The starting design is a nanobody modelled against the 50S ribosomal protein L7/L12 from Actinomycetes.

Target sequence: MADEYFLLVCDDVPHDVVLTDPGTRTLDVVHVIRRLTGLSLWHSKVLAVQVPAVILAGVPQEDAESAVTALRDAGAQAEARQQPEPDLLKP

Starting nanobody: EVQLVESGGGLVQPGGSLRLSCTTSTSVSSAILIGWYRQAPGKQRELVASILKNGSIHYADSMKGRFTISRDNARNTVFLEMNNLTTEDTAVYYCNALLYIPYLGPQDYWGQGTQVTVSS

Computed backbone of the complex, before any changes:
């Protein structure tokens, strides 16, 4: 059932934020991660050095793009991904 | 559900040794981080040691040389060997893990804690 793709896909699907490379300014990236996640500085540093890492999951698209922008401004490579829809069509 | 169960705490004399264990319901080698914190009476919880997913080990500066963290992937267990204990090491020791949970992202998990008491 793909008959309503233009009405539902953009607004209903939560997004993930994925860090793919912390870049050269790792401490700046760690502070962004801590602000975004609420994790301790130590846990945020561990995420930054074990890429690829999901920083946020299940957030609205606008929030995901804002987070990706913040990570990139700190020198990282990051992307927003649509979170996969639960497979309700399989038995 | 992710569960962390600590064991191995107890009463020990100064200069003694203990080995703490933390058994997890998930693979210890797949955790983003797993390790140990402690909290002494009237103090804040502090990091003791961690093992990262890639196998890197980190010790808090005050623990260097006396404590050893290790893991047994086959038993889903992480150990903390504590040597040359002093009364300053008396605390509740907590196992902690940072795990990626599908659809929820990085999530922080704690055990119930095990008491270590160092007294003459």

Residues are numbered sequentially along each chain, without an antibody scheme. The nanobody sits mainly on a target helix bearing Trp42, His43, Val46 and Leu47. Binder Leu47, Ser50 and His58 surround the tryptophan, while binder Leu33 (CDR1) and Leu98 (CDR3) lie against the helix and Asn96 hydrogen-bonds to the histidine. Further along CDR3, Tyr100 meets target Val54, Tyr103 reaches target Gln83 and Pro84, and Pro106 rests on target Leu39, Leu47 and Ile55. All structures here are predictions, and each outcome is computed from the interface rather than measured.

The first design, Leu33Ala, scores above the start. Leucine touches target Trp42, His43 and Val46, whereas alanine reaches only Val46. The larger side chain may crowd the helix, so that trimming it eases the fit. This design becomes the parent, the best so far and the basis for further changes.

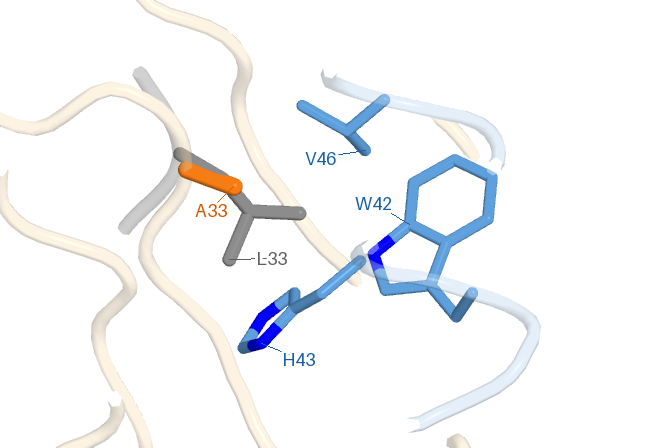
Leu33Ala, with the old side chain in gray, the new one in orange, and target Trp42, His43 and Val46 in blue. These views use one predicted model apiece and draw its polar contacts as dashes; the text goes by what most predictions agree on, which may be fewer bonds.

Ala97Leu/Tyr103Ser/Gly105Met is predicted to be damaging. Leu97 finds no steady partner, Ser103 gives up the tyrosine's packing against target Gln83, and Met105 reaches target Thr37. Binder Pro106 also loses target Ile55, and binder Asp108 loses target Leu39. The methionine's new contact apparently cannot repay these losses.

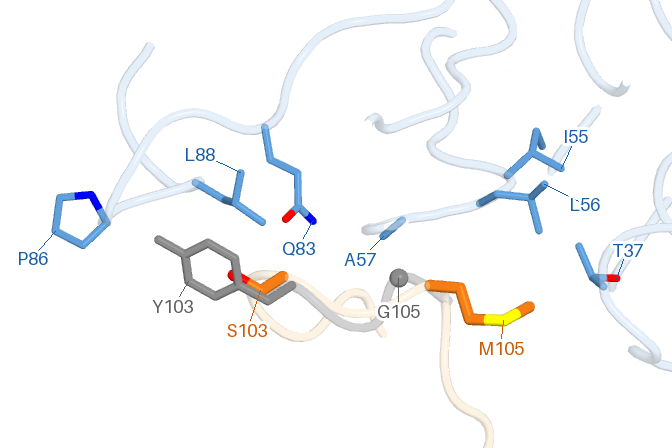
Tyr103Ser and Gly105Met near target Thr37, Ala57 and Gln83.

Asn96Gln/Ala97Tyr/Tyr103Leu scores far below the parent. Gln96 still hydrogen-bonds to target His43, Tyr97 only grazes it, and Leu103 scarcely reaches target Gln83. Lost packing at 103 or added bulk at 96 and 97 could be responsible.

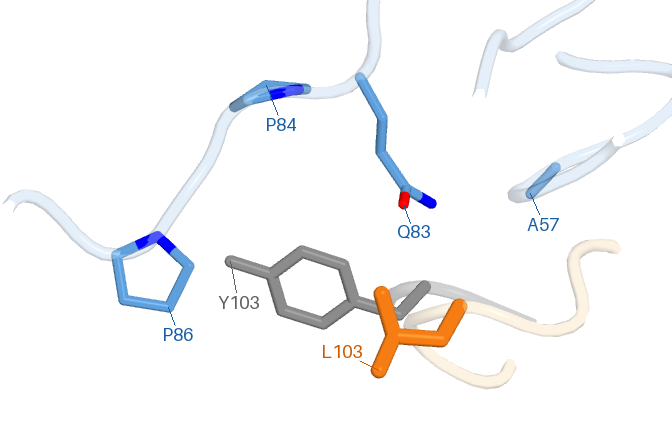
Tyr103Leu beside target Ala57, Gln83 and Pro84.

Asn54Ser, in CDR2, is predicted to be tolerated, scoring about level with the parent. Asparagine merely brushes target Gln50, while serine hydrogen-bonds to it through the binder's backbone. The bond brings no evident gain, and the change is not kept.

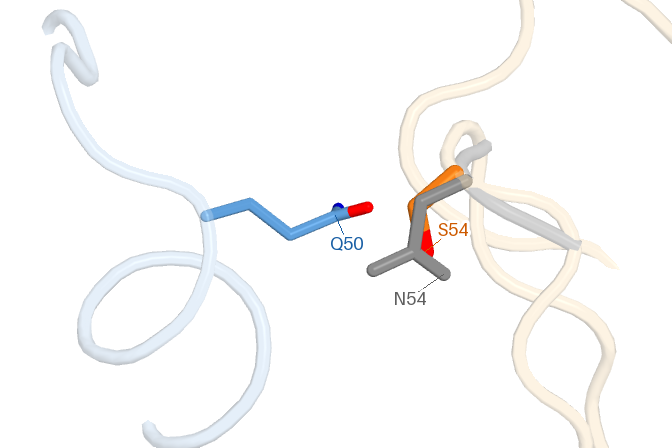
Asn54Ser next to target Gln50.

Ile32Pro/Tyr103Arg/Leu104Val is predicted to be advantageous. Where tyrosine simply leans on target Gln83, Arg103 hydrogen-bonds to it through both backbone and side chain, bonds to the backbone of target Pro84 and lies against Pro86. A long side chain tipped with hydrogen-bond donors suits such a loop. Binder Pro32 keeps the backbone bond to target Gln50 but loses target Leu47, Val104 stays peripheral, and binder Leu98 gains target Val46. Arginine is a plausible contributor, though its effect is not isolated. All three changes join Ala33 in the new parent.

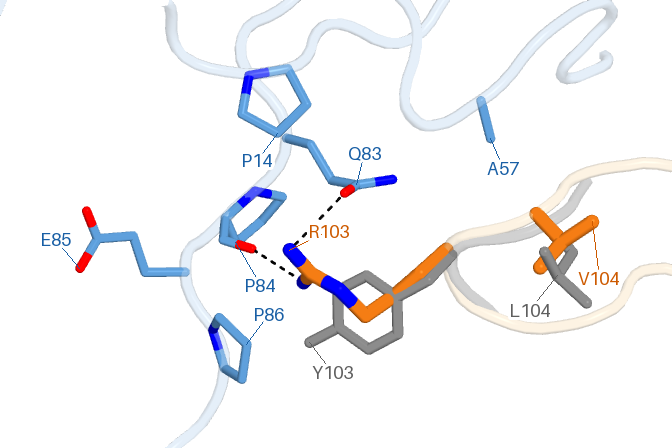
Tyr103Arg and Leu104Val with target Ala57, Gln83, Pro84 and Pro86.

With Asn96Tyr/Leu98Val/Pro106Ile, the design scores far below this parent. It cannot be placed reliably on the target, so its contacts are unknown. In the parent, these positions supply a hydrogen bond to target His43 and much of the nonpolar cover for target Leu39 and Leu47, so replacing them together probably disrupts the core.

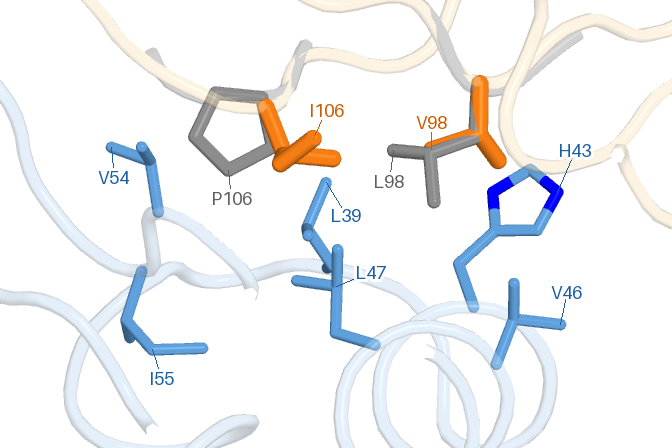
Pro106Ile and Leu98Val, laid onto the parent's pose, near target Leu39, His43, Leu47 and Ile55.

Asn54Ser, now made in the newer parent, is predicted to be damaging. Asparagine has no steady contact here, whereas serine touches target Glu62 and hydrogen-bonds to target Asp63. These contacts belong to a different pose, which seems to suit the nanobody less well overall.

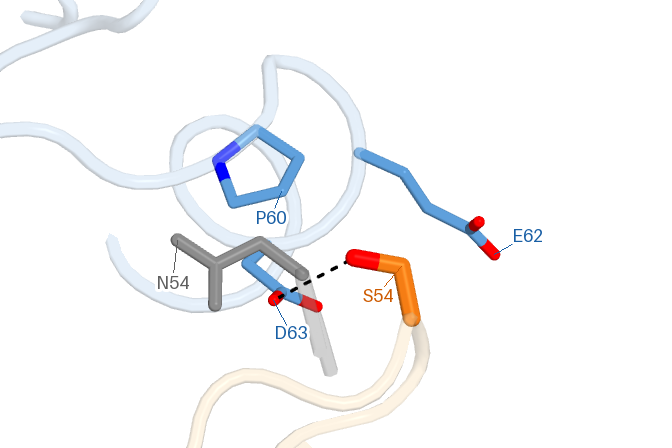
Asn54Ser near target Pro60, Glu62 and Asp63, with the parent laid onto the new pose.

Asn96Arg/Tyr100Val/Gly105Ile is predicted to be severely damaging. No trustworthy pose emerges. The design replaces the asparagine that bonds to target His43, removes the ring lying on target Val54 and puts a branched side chain in place of a flexible glycine. Any of these might unsettle CDR3.

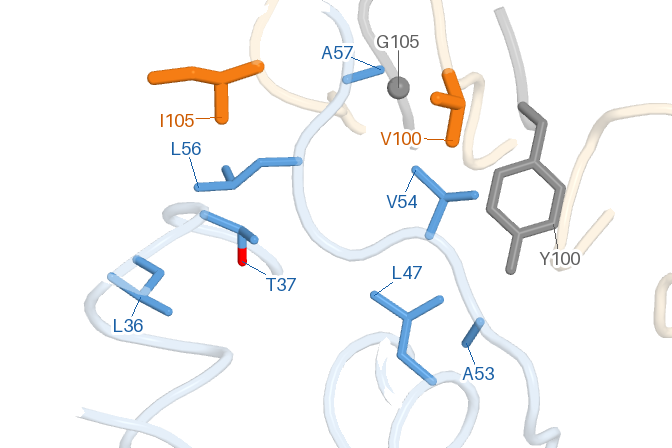
Tyr100Val and Gly105Ile with target Thr37, Val54 and Ala57.

Gly105Gln on its own scores below the parent. Glycine hardly meets target Ala57, while glutamine reaches target Leu56. The binder gains backbone bonds to target Gln50 and a contact between Pro106 and target Val54, but Ser50 loses its bond to target Trp42, and Pro106 and Asp108 leave target Leu39. A side chain at 105 seems to pull the interface into a poorer arrangement.

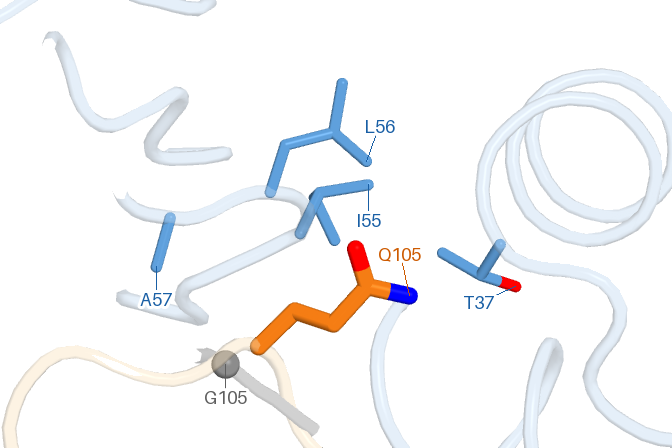
Gly105Gln beside target Ile55, Leu56 and Ala57.

Asn96Asp/Leu98Val/Arg103Lys scores far below the parent. Asp96 keeps the bond to target His43, but the shorter Val98 no longer reaches target Val46 or Leu47. Lys103 retains the positive charge yet loses the bonds to target Gln83 and Pro84. Binder Pro32 and Leu52 gain some packing, apparently too little to compensate. Even chemically similar residues can differ in reach and bonding geometry.

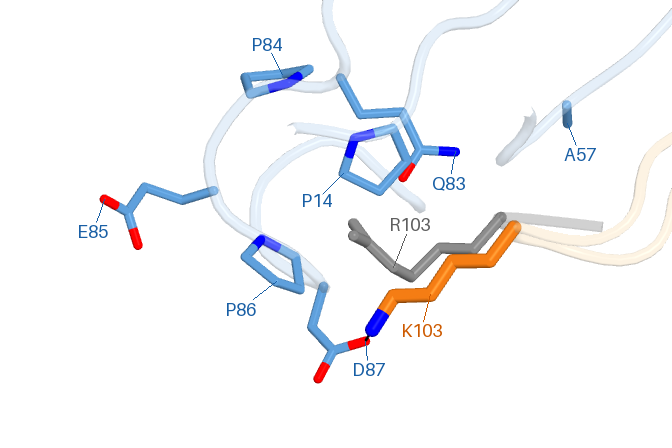
Arg103Lys near target Ala57, Gln83, Pro84 and Pro86.

The single change Gln107Thr is predicted to be damaging. Glutamine only skims target Leu39, and threonine has no lasting contact. So small a difference in contacts does not explain the result.

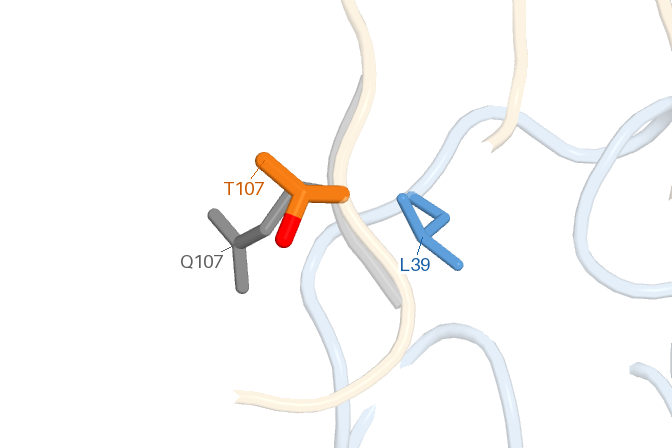
Gln107Thr alongside target Leu39.

Pro32Ala/Leu98Tyr/Tyr100His scores far below the parent. Ala32 loses the backbone bond to target Gln50. Tyr98 gains a bond to the backbone of target His43 but gives up target Leu47, which His100 now touches in place of target Val54. Binder Pro106 and Asp108 also lose packing, perhaps because a ring at 98 fits the helix less neatly than leucine.

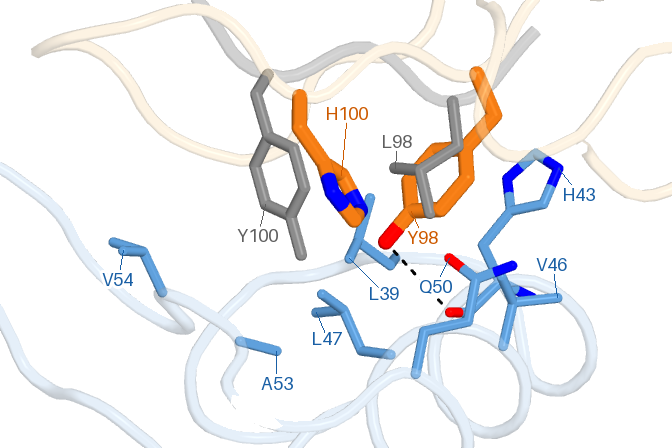
Leu98Tyr and Tyr100His with target His43, Leu47 and Val54.

Asn54Ser/Tyr100Asn/Asp108Val scores above the parent. Asp108 touches target Leu39 and hydrogen-bonds to target His43, whereas valine packs against that histidine, possibly sparing the cost of burying a charge. Asn100 keeps little contact with target Val54. In CDR2, Leu52 settles against target Gln50 and the backbones of Lys53 and Ser54 bond to it, although Ser50 loses its bond to target Trp42. No single change can be credited, and all three pass into the new parent.

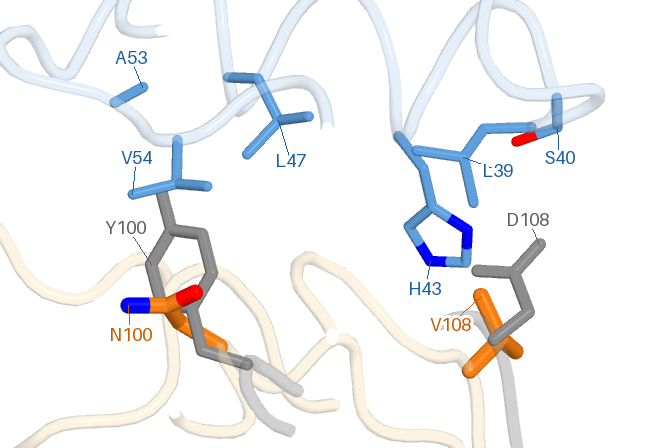
Asp108Val and Tyr100Asn near target Leu39, His43 and Val54.

Val28Ile/Val104Tyr/Val108Asp is predicted to be strongly damaging. Position 28 remains away from the target, and 104 still only brushes target Ala57. Asp108 recovers its contacts with target Leu39 and His43, and the pose shifts. This fits a preference for valine at 108, though the other changes may share the blame.

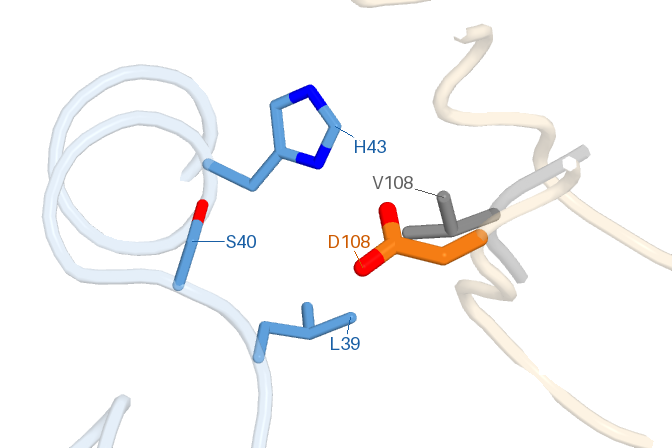
Val108Asp beside target Leu39, Ser40 and His43.

The design with Leu98Asp/Val104Leu/Gly105Asp scores far below the parent. Its placement is too uncertain to read contacts from. In the parent, Val104 and Gly105 are marginal, but Leu98 spans target Leu39, His43, Val46 and Leu47. A carboxylate would probably be poorly accommodated on that largely nonpolar patch.

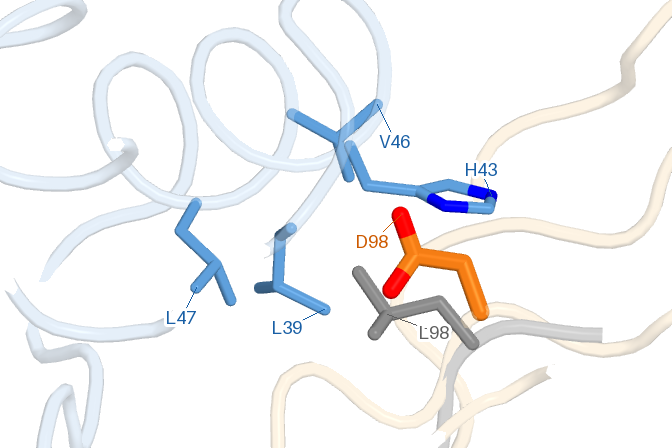
Leu98Asp, laid onto the parent's pose, among target Leu39, His43, Val46 and Leu47.

Gly105Trp/Pro106Ile/Val108Thr is predicted to be highly damaging. Unlike glycine, Trp105 packs widely, against target Val18, Pro52, Val54 and Arg81. Ile106 trades target Leu39 and Ile55 for Gln50, Ala53 and a backbone bond with Val54, while Thr108 moves from target His43 to Leu39. The pose shifts, and despite other gains, binder Pro32 loses its bond to target Gln50, Ala33 leaves target Val46 and Ser50 leaves target Trp42. The new contacts seem to displace better ones.

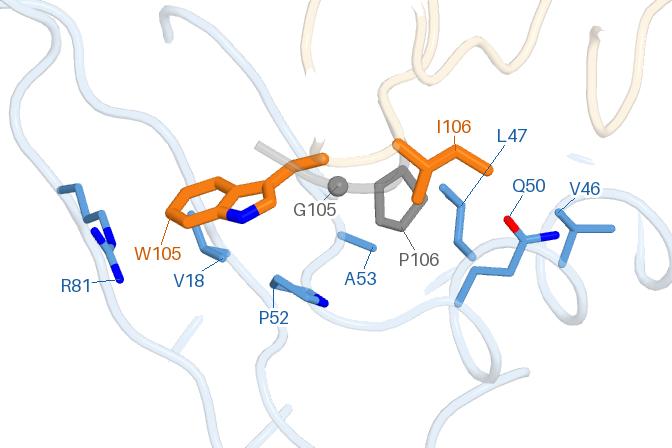
Pro106Ile and Gly105Trp near target Val18, Leu47, Pro52 and Arg81, with the parent laid onto the new pose.

The best design overall is Ile32Pro/Leu33Ala/Asn54Ser/Tyr100Asn/Tyr103Arg/Leu104Val/Asp108Val. It scores far above the start, and its interface is predicted with confidence.

Its sequence: EVQLVESGGGLVQPGGSLRLSCTTSTSVSSAPAIGWYRQAPGKQRELVASILKSGSIHYADSMKGRFTISRDNARNTVFLEMNNLTTEDTAVYYCNALLNIPRVGPQVYWGQGTQVTVSS

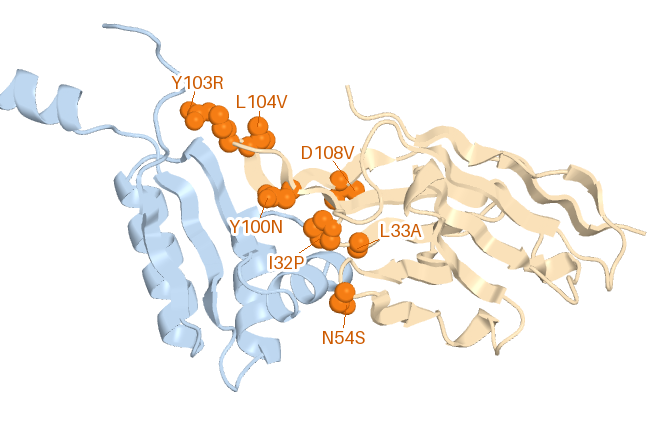
The whole final complex, with the target in pale blue, the binder in pale orange and the side chains that differ from the start as orange spheres.

The predictions favor a binder that covers the target helix closely without crowding it. On the binder, that means a small alanine at 33, leucine at 98 and proline at 106 over the nonpolar patch, and Asn96 and Val108 to bond with and pack against target His43. Binder Leu47, Ser50, Leu52 and His58 enclose target Trp42. Hydrogen bonds hold the edges, from the binder's backbone at 32, 53 and 54 to target Gln50, and from Arg103 to target Gln83 and Pro84. Of these preferences, only alanine at 33 shows a gain as a lone change, so the rest are inferred from contacts and combinations.

The predictions disfavor replacing binder Gly105 or shortening Gln107 to threonine, and every combination that alters Asn96, Leu98 or Pro106 scores far below its parent. They also argue against treating lysine as a stand-in for Arg103, and against new contacts that draw the nanobody out of its seat on the helix.